A valine, set in a helix between a leucine and a glutamate, offers a small hydrophobic foothold on a highly charged face of the target, a bacterial SUF system Fe-S cluster assembly protein of the NifU family. Its partner here is a helical minibinder of 94 residues. All structures are models, and every effect on binding is an estimate that no experiment has checked.

Target: MDDLSDLYQEIILAHNKRPRNSEPLDPCTCSAEGSNPLCGDQLTVYVRKSEDTLDEVACETDGCAISRASGSIMTTMVSGKKTSEVETLIEETKTLLTGDEEPEVDLVEHGDMAALVGVRKFPARIKCATLAWHALEAALKGENEASTE

Starting binder: GMPERLVRYYFRAGDKQAEKYKKKNGGKHEKKIDKLLKDFEKKVEDIYDDYKKDMKKAKENGDSEDVKEDIQEKMSEDLWKAAKDFIKDLKKLQ

Modelled complex:
């Protein structure tokens, strides 16, 4: 499936070259830093929240292409969503990337996160792909930091 | 490039979903499923045509790379939404 593999690589490249929502939010309601010591990734997730809705989510990254792409994709999936939907999406995405069984994925069901599921073959890259989602979770819980250790 | 690969992906995904739901329904609703598929395929074509038109205009106007990347991203988002709507309509036939 060279065509599908090429498509996934192009999706990752696009998000890495121009990350969505990549600048800090000011003002923001909550934020959290994330770090992955194995690859040196660092990022910060910013959330502007009203009532039960994430009005805007941003992720500023300094790290590898996978963490940058994951942060970009995450912001596009969660911005404008209800907090409860986002909490569900966090858990679903963590399971998608880290679960014991390899999931069946496609762009229809999982959006651009489908392009990142191949990281499951490389344990260190799993942490790159999940870091933004852990930081988002930390921010929503009122915590200032998340780590993939 | 990526726009054409994405369009091909969604055409194949539409075919796969239509076949899946025909099997789930034991052959019932075949005409309705075929119509939903044709409507979805028309939406994919329209989204791609809008992309090409918008990109041509952006290039002619000398618009920034950010504007061109916004156009591509909009196409990707529109395709994904169209596919989710198609699946939702298929589920209503069960």
């Amino acid at each position: 499936m060279d065509d599908l593999s090429d498509l996934y690589q192009e999706i990752i490249l696009a998000h890495n070259k121009r990350p969505r929502n990549s600048e800090p939010l000011d003002p923001c309601t909550c934020s959290a830093e994330g770090s992955n010591p194995l690859c040196g990734d660092q990022l910060t997730v910013y959330v502007r929240k009203s009532e039960d809705t994430l009005d805007e989510v941003a992720c500023e990254t300094d790290g590898c292409a996978i963490s940058r792409a994951s942060g970009s994709i995450m912001t596009t999936m969660v911005s404008g969503k209800k907090t409860s939907e986002v909490e569900t999406l966090i858990e679903e995405t963590k399971t998608l990337l880290t679960g014991d069984e390899e999931p069946e994925v496609d762009l229809v069901e999982h959006g651009d996160m489908a392009a990142l599921v191949g990281v499951r073959k490389f344990p260190a890259r799993i942490k790159c792909a999940t870091l933004a989602w852990h930081a988002l979770e930390a921010a929503l819980k009122g915590e200032n930091e998340a780590s993939t250790e | 490039g990526m726009p054409e690969r994405l369009v091909r992906y969604y055409f194949r995904a539409g075919d796969k979903q239509a076949e899946k739901y025909k099997k789930k329904n034991g052959g019932k609703h075949e005409k309705k499923i075929d119509k939903l598929l044709k409507d979805f395929e028309k939406k994919v074509e329209d989204i791609y045509d809008d992309y090409k038109k918008d990109m041509k205009k952006a290039k002619e106007n000398g618009d920034s790379e950010d504007v061109k990347e916004d156009i591509q991203e909009k196409m990707s988002e529109d395709l994904w939404k169209a596919a989710k709507d198609f699946i939702k309509d298929l589920k209503k036939l069960q």

That valine is the target's V108. The binder's third helix lies against it and reaches the target's loop residues R18 and R20 with acidic side chains. The binder's first helix meets the target's N-terminal helix, where L4, L7 and I11 lie among the acids D3, D6 and E10. Each candidate carries mutations in the binder and is compared with the baseline, the best design up to that point.

The first candidate carries Y9L. The binder's Y9 rests against the target's L4, L7 and L107 and hydrogen-bonds to the backbone of L107. The mutation is predicted to weaken binding greatly, and the model yields no reliable placement of the binder. Leucine is hydrophobic too, but it has neither the reach nor the hydroxyl of tyrosine, and probably cannot tie these two parts of the target together.

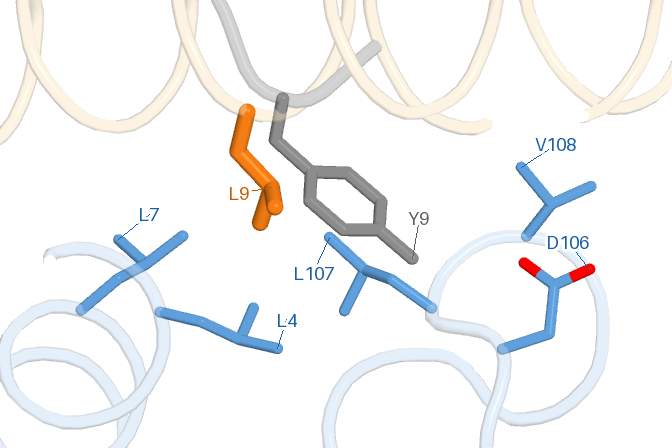
Y9L beside the target's L4, L7 and L107, with the old side chain gray, the new one orange and target residues blue. These views use one predicted model apiece and draw its polar contacts as dashes; the text counts only contacts that most of the models share.

The next candidate combines E69N, E73Q and A83F. In the baseline, E69 forms a salt bridge with the target's R18, E73 pairs with R18 and R20, and A83 touches V108. This is a poorer predicted binder, with no dependable pose. Neutral amides give up the attraction to the arginines, and a phenyl ring may crowd V108, but these effects cannot be separated.

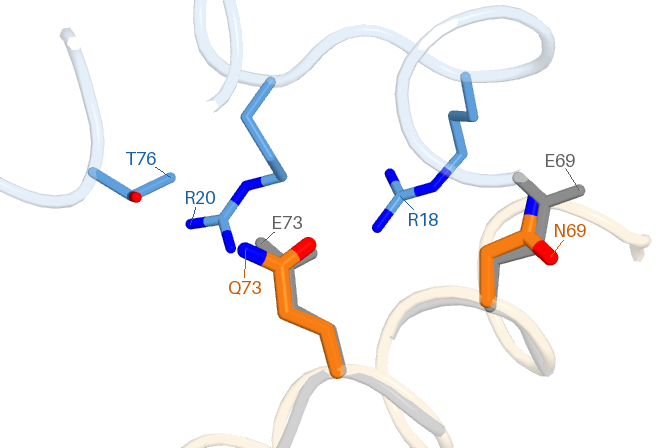
E73Q and E69N near the target's R18 and R20, with the variant laid onto the baseline pose.

R5A and I87T come together. The binder's R5 lies along the target's L7 and forms salt bridges with D3, D6 and E10, while I87 only grazes V108. The pair is predicted to be tolerated, with no appreciable change. A5 just brushes L7, T87 still grazes V108, and the binder's M2 loses its backbone hydrogen bond to E10. The salt bridges of R5 thus seem dispensable here, perhaps because water competes well for those charges.

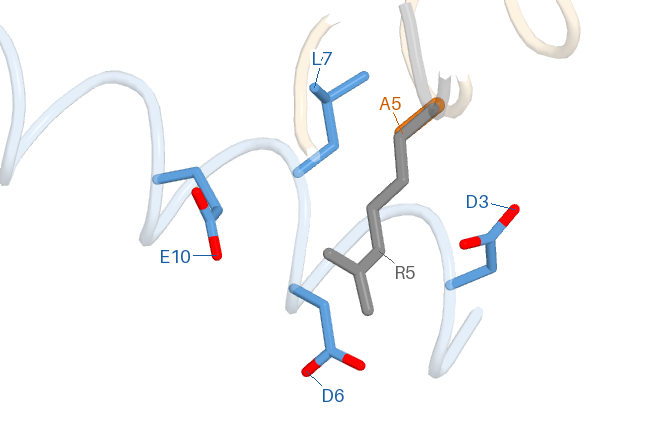
R5A beside the target's D3, D6, L7 and E10.

Another candidate joins L6V, Y9F and E69M. The binder's L6 sits against the target's L7, Y9 spans L4, L7 and L107, and E69 pairs with R18. Predicted binding falls sharply, and no trustworthy pose emerges. Phenylalanine keeps the ring but cannot donate a hydrogen bond, valine is shorter than leucine, and methionine is uncharged. Any of these could contribute, so the result does not establish a need for the hydroxyl.

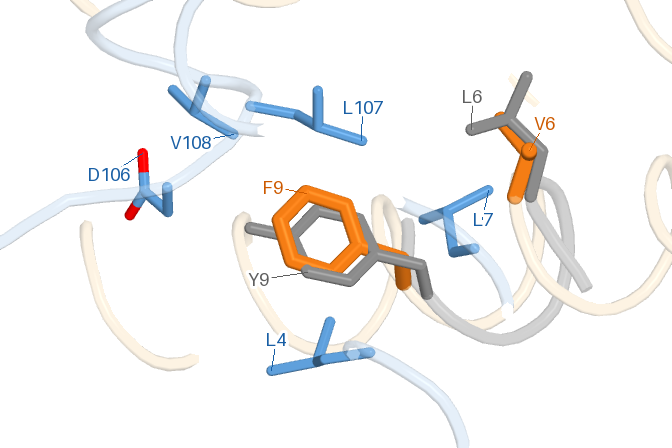
Y9F and L6V near the target's L4, L7 and L107.

M2W, Y9L and A83W are tested as a set. M2 contacts the target's E10 and I11 and hydrogen-bonds to E10 through its backbone; Y9 occupies the leucine cluster, and A83 meets V108. The set is predicted to weaken binding, and the placement is uncertain. Y9L alone could account for the loss, so little can be inferred about either tryptophan.

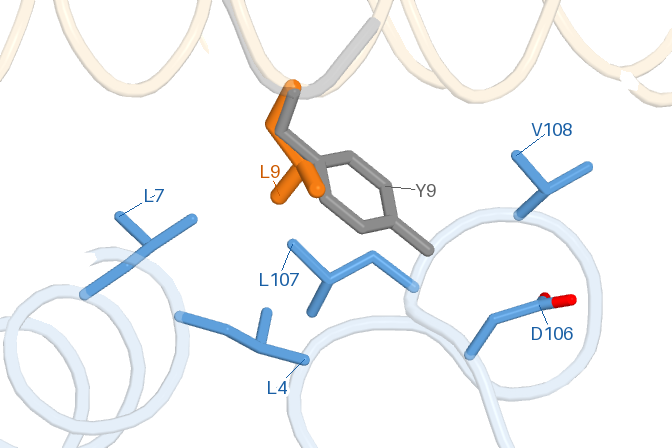
Y9L near the target's L4, L7 and L107, with the variant superimposed on the baseline pose.

The following candidate pairs R12H with W80Y. R12 forms a salt bridge with the target's D3, while W80 lies against V108 and G111 and hydrogen-bonds to the backbone of L107 and V108. The combination is predicted to be damaging, leaving no convincing pose. Histidine is mostly neutral, and tyrosine presents its donor in a different place from tryptophan, so either contact may have suffered.

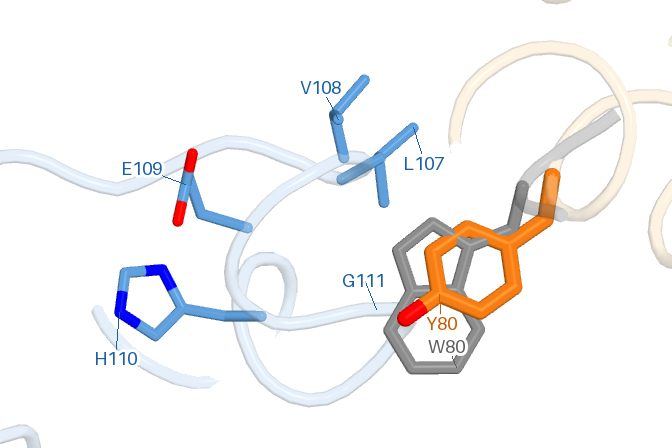
W80Y beside the target's L107, V108 and G111.

R12K on its own replaces the arginine paired with the target's D3 by another cation. Predicted binding is essentially unchanged. K12 makes no lasting contact with the target. Elsewhere, the binder's R5 no longer lies against D3, and D70 takes over from E77 in pairing with the target's R20. The salt bridge at position 12 appears to matter little.

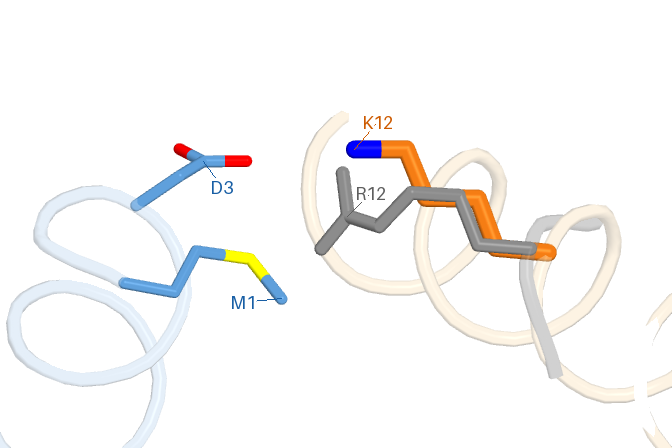
R12K near the target's M1 and D3.

L6V returns with E69F and E77S. The original residues contact the target's L7, R18 and R20, respectively, the latter two through salt bridges. The candidate is a much poorer predicted binder, and its position on the target is unresolved. It shortens a hydrophobic contact while removing negative charge opposite the arginines, and the blame cannot be assigned to one mutation.

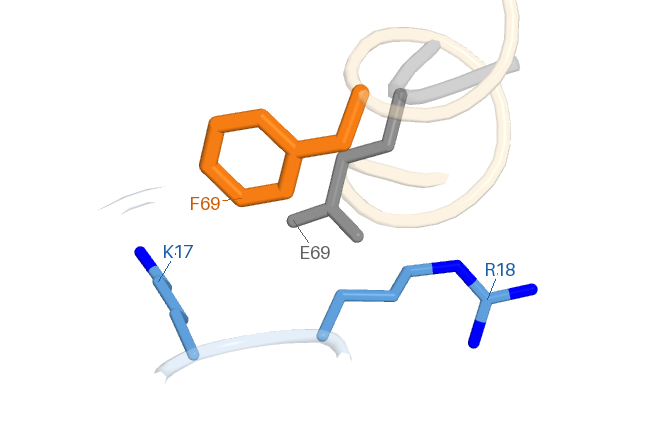
E69F beside the target's K17 and R18.

R8H alters another arginine that pairs with the target's D3. This single mutation is predicted to be severely damaging, and the model finds no secure pose. A short, largely uncharged histidine probably cannot sustain the salt bridge. The contacts alone do not explain why R8 should matter more than R5 or R12, which meet the same aspartate.

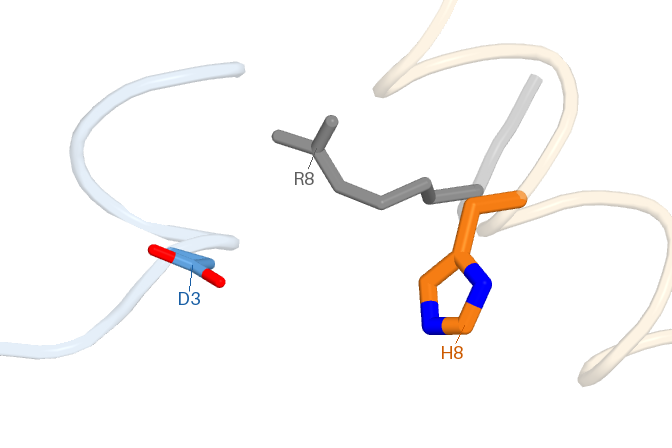
R8H beside the target's D3.

F11K is combined with E69L. F11 has no persistent contact with the target, whereas E69 lies against R18 and pairs with its charge. The result is a better predicted binder, and it becomes the baseline. K11 also stays clear of the target. L69 keeps the packing against R18, and the binder's D66 now supplies a salt bridge to it. Leucine may suit the aliphatic stem of the arginine while nearby acids satisfy its tip, although F11K could also contribute indirectly.

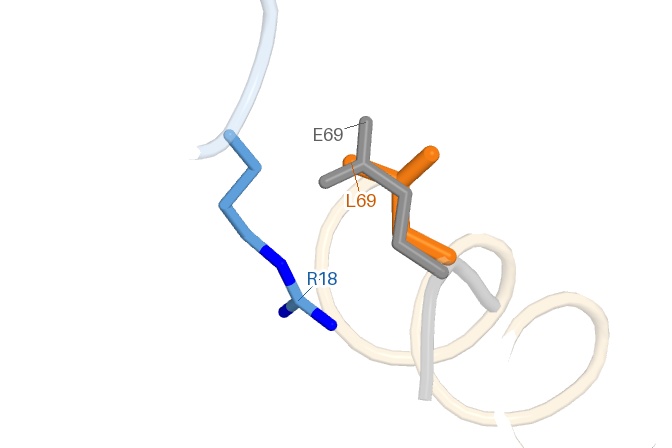
E69L beside the target's R18.

On this baseline, L6A trims the side chain that meets the target's L7. A large loss of binding is predicted, with no credible pose remaining. Alanine probably leaves L7 poorly covered. This single mutation supports a need for hydrophobic bulk at position 6, consistent with both candidates that carried L6V.

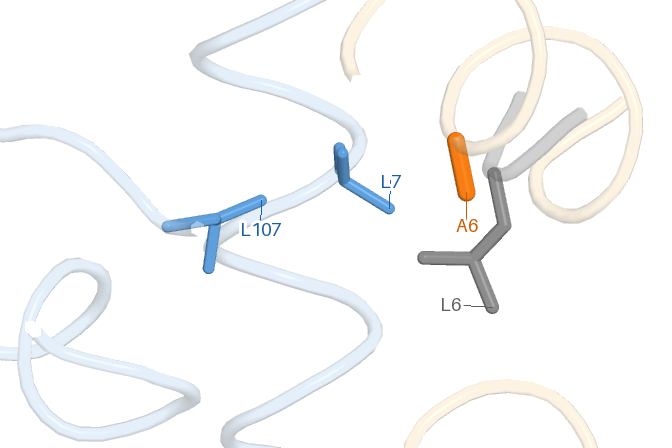
L6A near the target's L7 and L107.

W80R replaces the indole that contacts the target's V108 and G111 and hydrogen-bonds to the backbone of L107 and V108. It is predicted to strengthen binding greatly and is carried forward. R80 retains those hydrogen bonds, extends them to the backbone of E109, and still lies against V108. A flexible guanidinium group can donate to several carbonyls at once, which probably suits this acidic stretch better than the lone donor of tryptophan or tyrosine.

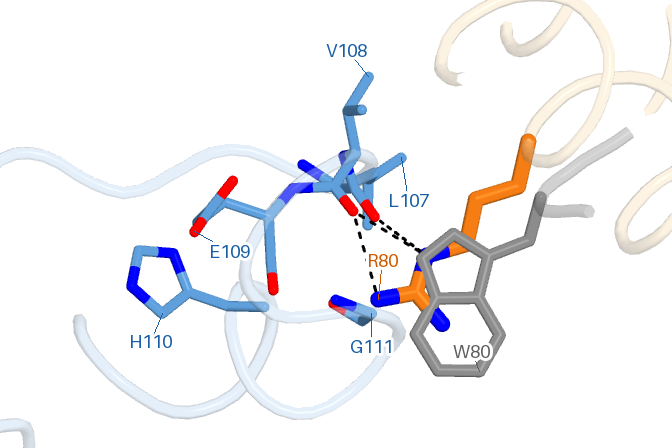
W80R beside the target's L107, V108, E109 and G111.

The next candidate carries M2Y, L69E and K84Q. M2 contacts the target's E10 and I11, L69 rests on R18, and K84 skims V108. Together the mutations are predicted to be neutral, so the baseline stands. The pose shifts: Y2 reaches L7 as well as E10 and I11, E69 pairs with K17 and R18, and Q84 lightly touches K81. The binder's Y10 gains L107 and its A13 gains D106 and V108, while R5 leaves D6 and L7. Gains and losses may simply cancel.

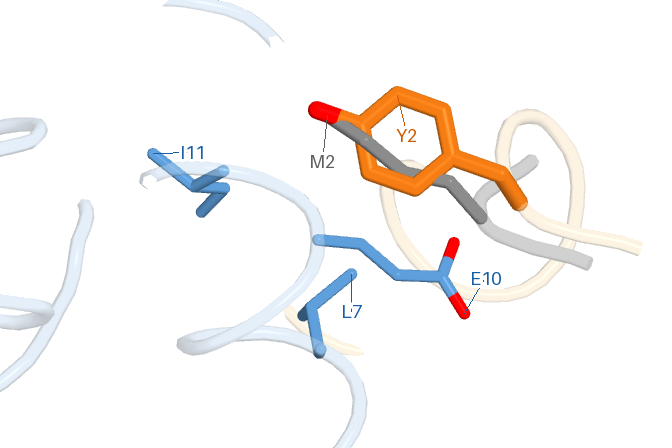
M2Y beside the target's L7, E10 and I11.

M2F, E77D and K84E are then made together. M2 again starts against the target's E10 and I11, E77 has no stable partner in this baseline, and K84 lies at the edge of V108. The combination is predicted to be advantageous and becomes the baseline. In a shifted pose, F2 covers L7, E10 and I11, D77 pairs with R20, and E84 pairs with K81. The binder's Y9 now hydrogen-bonds to the backbone of L4, Y10 reaches L107, and R5 withdraws from D6 and L7. Since an aromatic residue at position 2 also appeared in the neutral candidate, the new salt bridges are a plausible source of the gain, though no mutation is isolated.

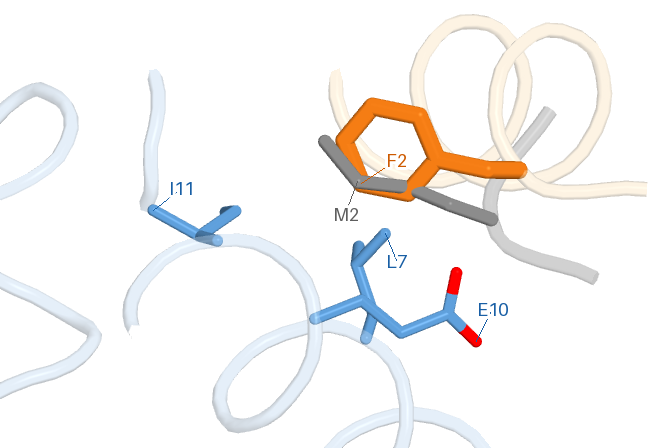
M2F beside the target's L7, E10 and I11.

Y9L is now joined by Q17H and I87E. In this baseline, Y9 contacts the target's D3, L4 and L7 and hydrogen-bonds to the L4 backbone. Q17 hydrogen-bonds to D106 and E109, and both Q17 and I87 lie against V108. The candidate is predicted to bind far more weakly and is set aside. L9 finds L4, L7, Y8 and L107 but makes no hydrogen bond, H17 keeps the bond to D106 but not to E109, and E87 scarcely reaches V108. The binder's F2 and L6 also slip off L7, and Y10 off V108. The loss fits the earlier Y9L result, though an acid beside V108 may add to it.

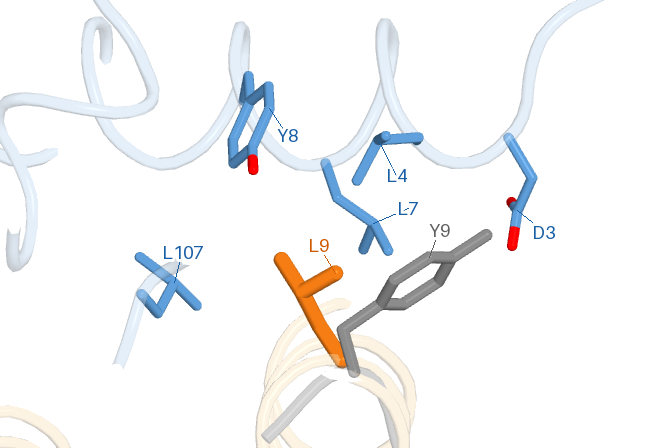
Y9L among the target's D3, L4, L7, Y8 and L107.

The best design carries M2F, F11K, E69L, E77D, W80R and K84E. It is a far better predicted binder than the starting design, and its interface is modeled with confidence.

Final binder: GFPERLVRYYKRAGDKQAEKYKKKNGGKHEKKIDKLLKDFEKKVEDIYDDYKKDMKKAKENGDSEDVKLDIQEKMSDDLRKAAEDFIKDLKKLQ

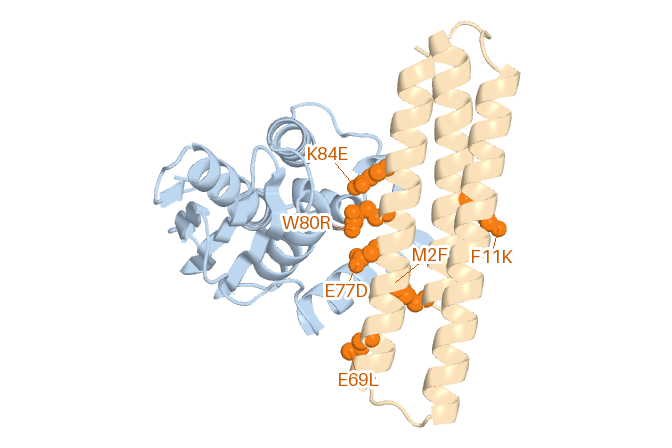
The whole final complex, with the target pale blue, the binder pale orange and the side chains that differ from the start as orange spheres.

Against the target's N-terminal helix, the predictions favor a hydrophobic core with a charged rim: leucine at binder position 6 on L7, tyrosine at 9 against L4 and L7, and arginine at 8 opposite D3. Phenylalanine fits at 2, and positions 5 and 12 appear more forgiving. In the final model the target's V108 is surrounded by the binder's Y10, A13, Q17, F40, A83, F86 and I87, a largely nonpolar setting.

At position 80 the predictions favor arginine, a long hydrogen-bond donor, although its partner depends on the pose: in the final model it binds the backbone of the target's T76, close to the like charge of K81. The target's R18, R20 and K81 are met by acids at binder positions 66, 70, 73, 77 and 84, with leucine at 69 along R18. The clearest changes to avoid are shrinking position 6, putting histidine at 8 and replacing the tyrosine at 9. Bulky rings at 83 and the removal of several acids facing the arginines also accompany predicted losses, but only in combination with other mutations.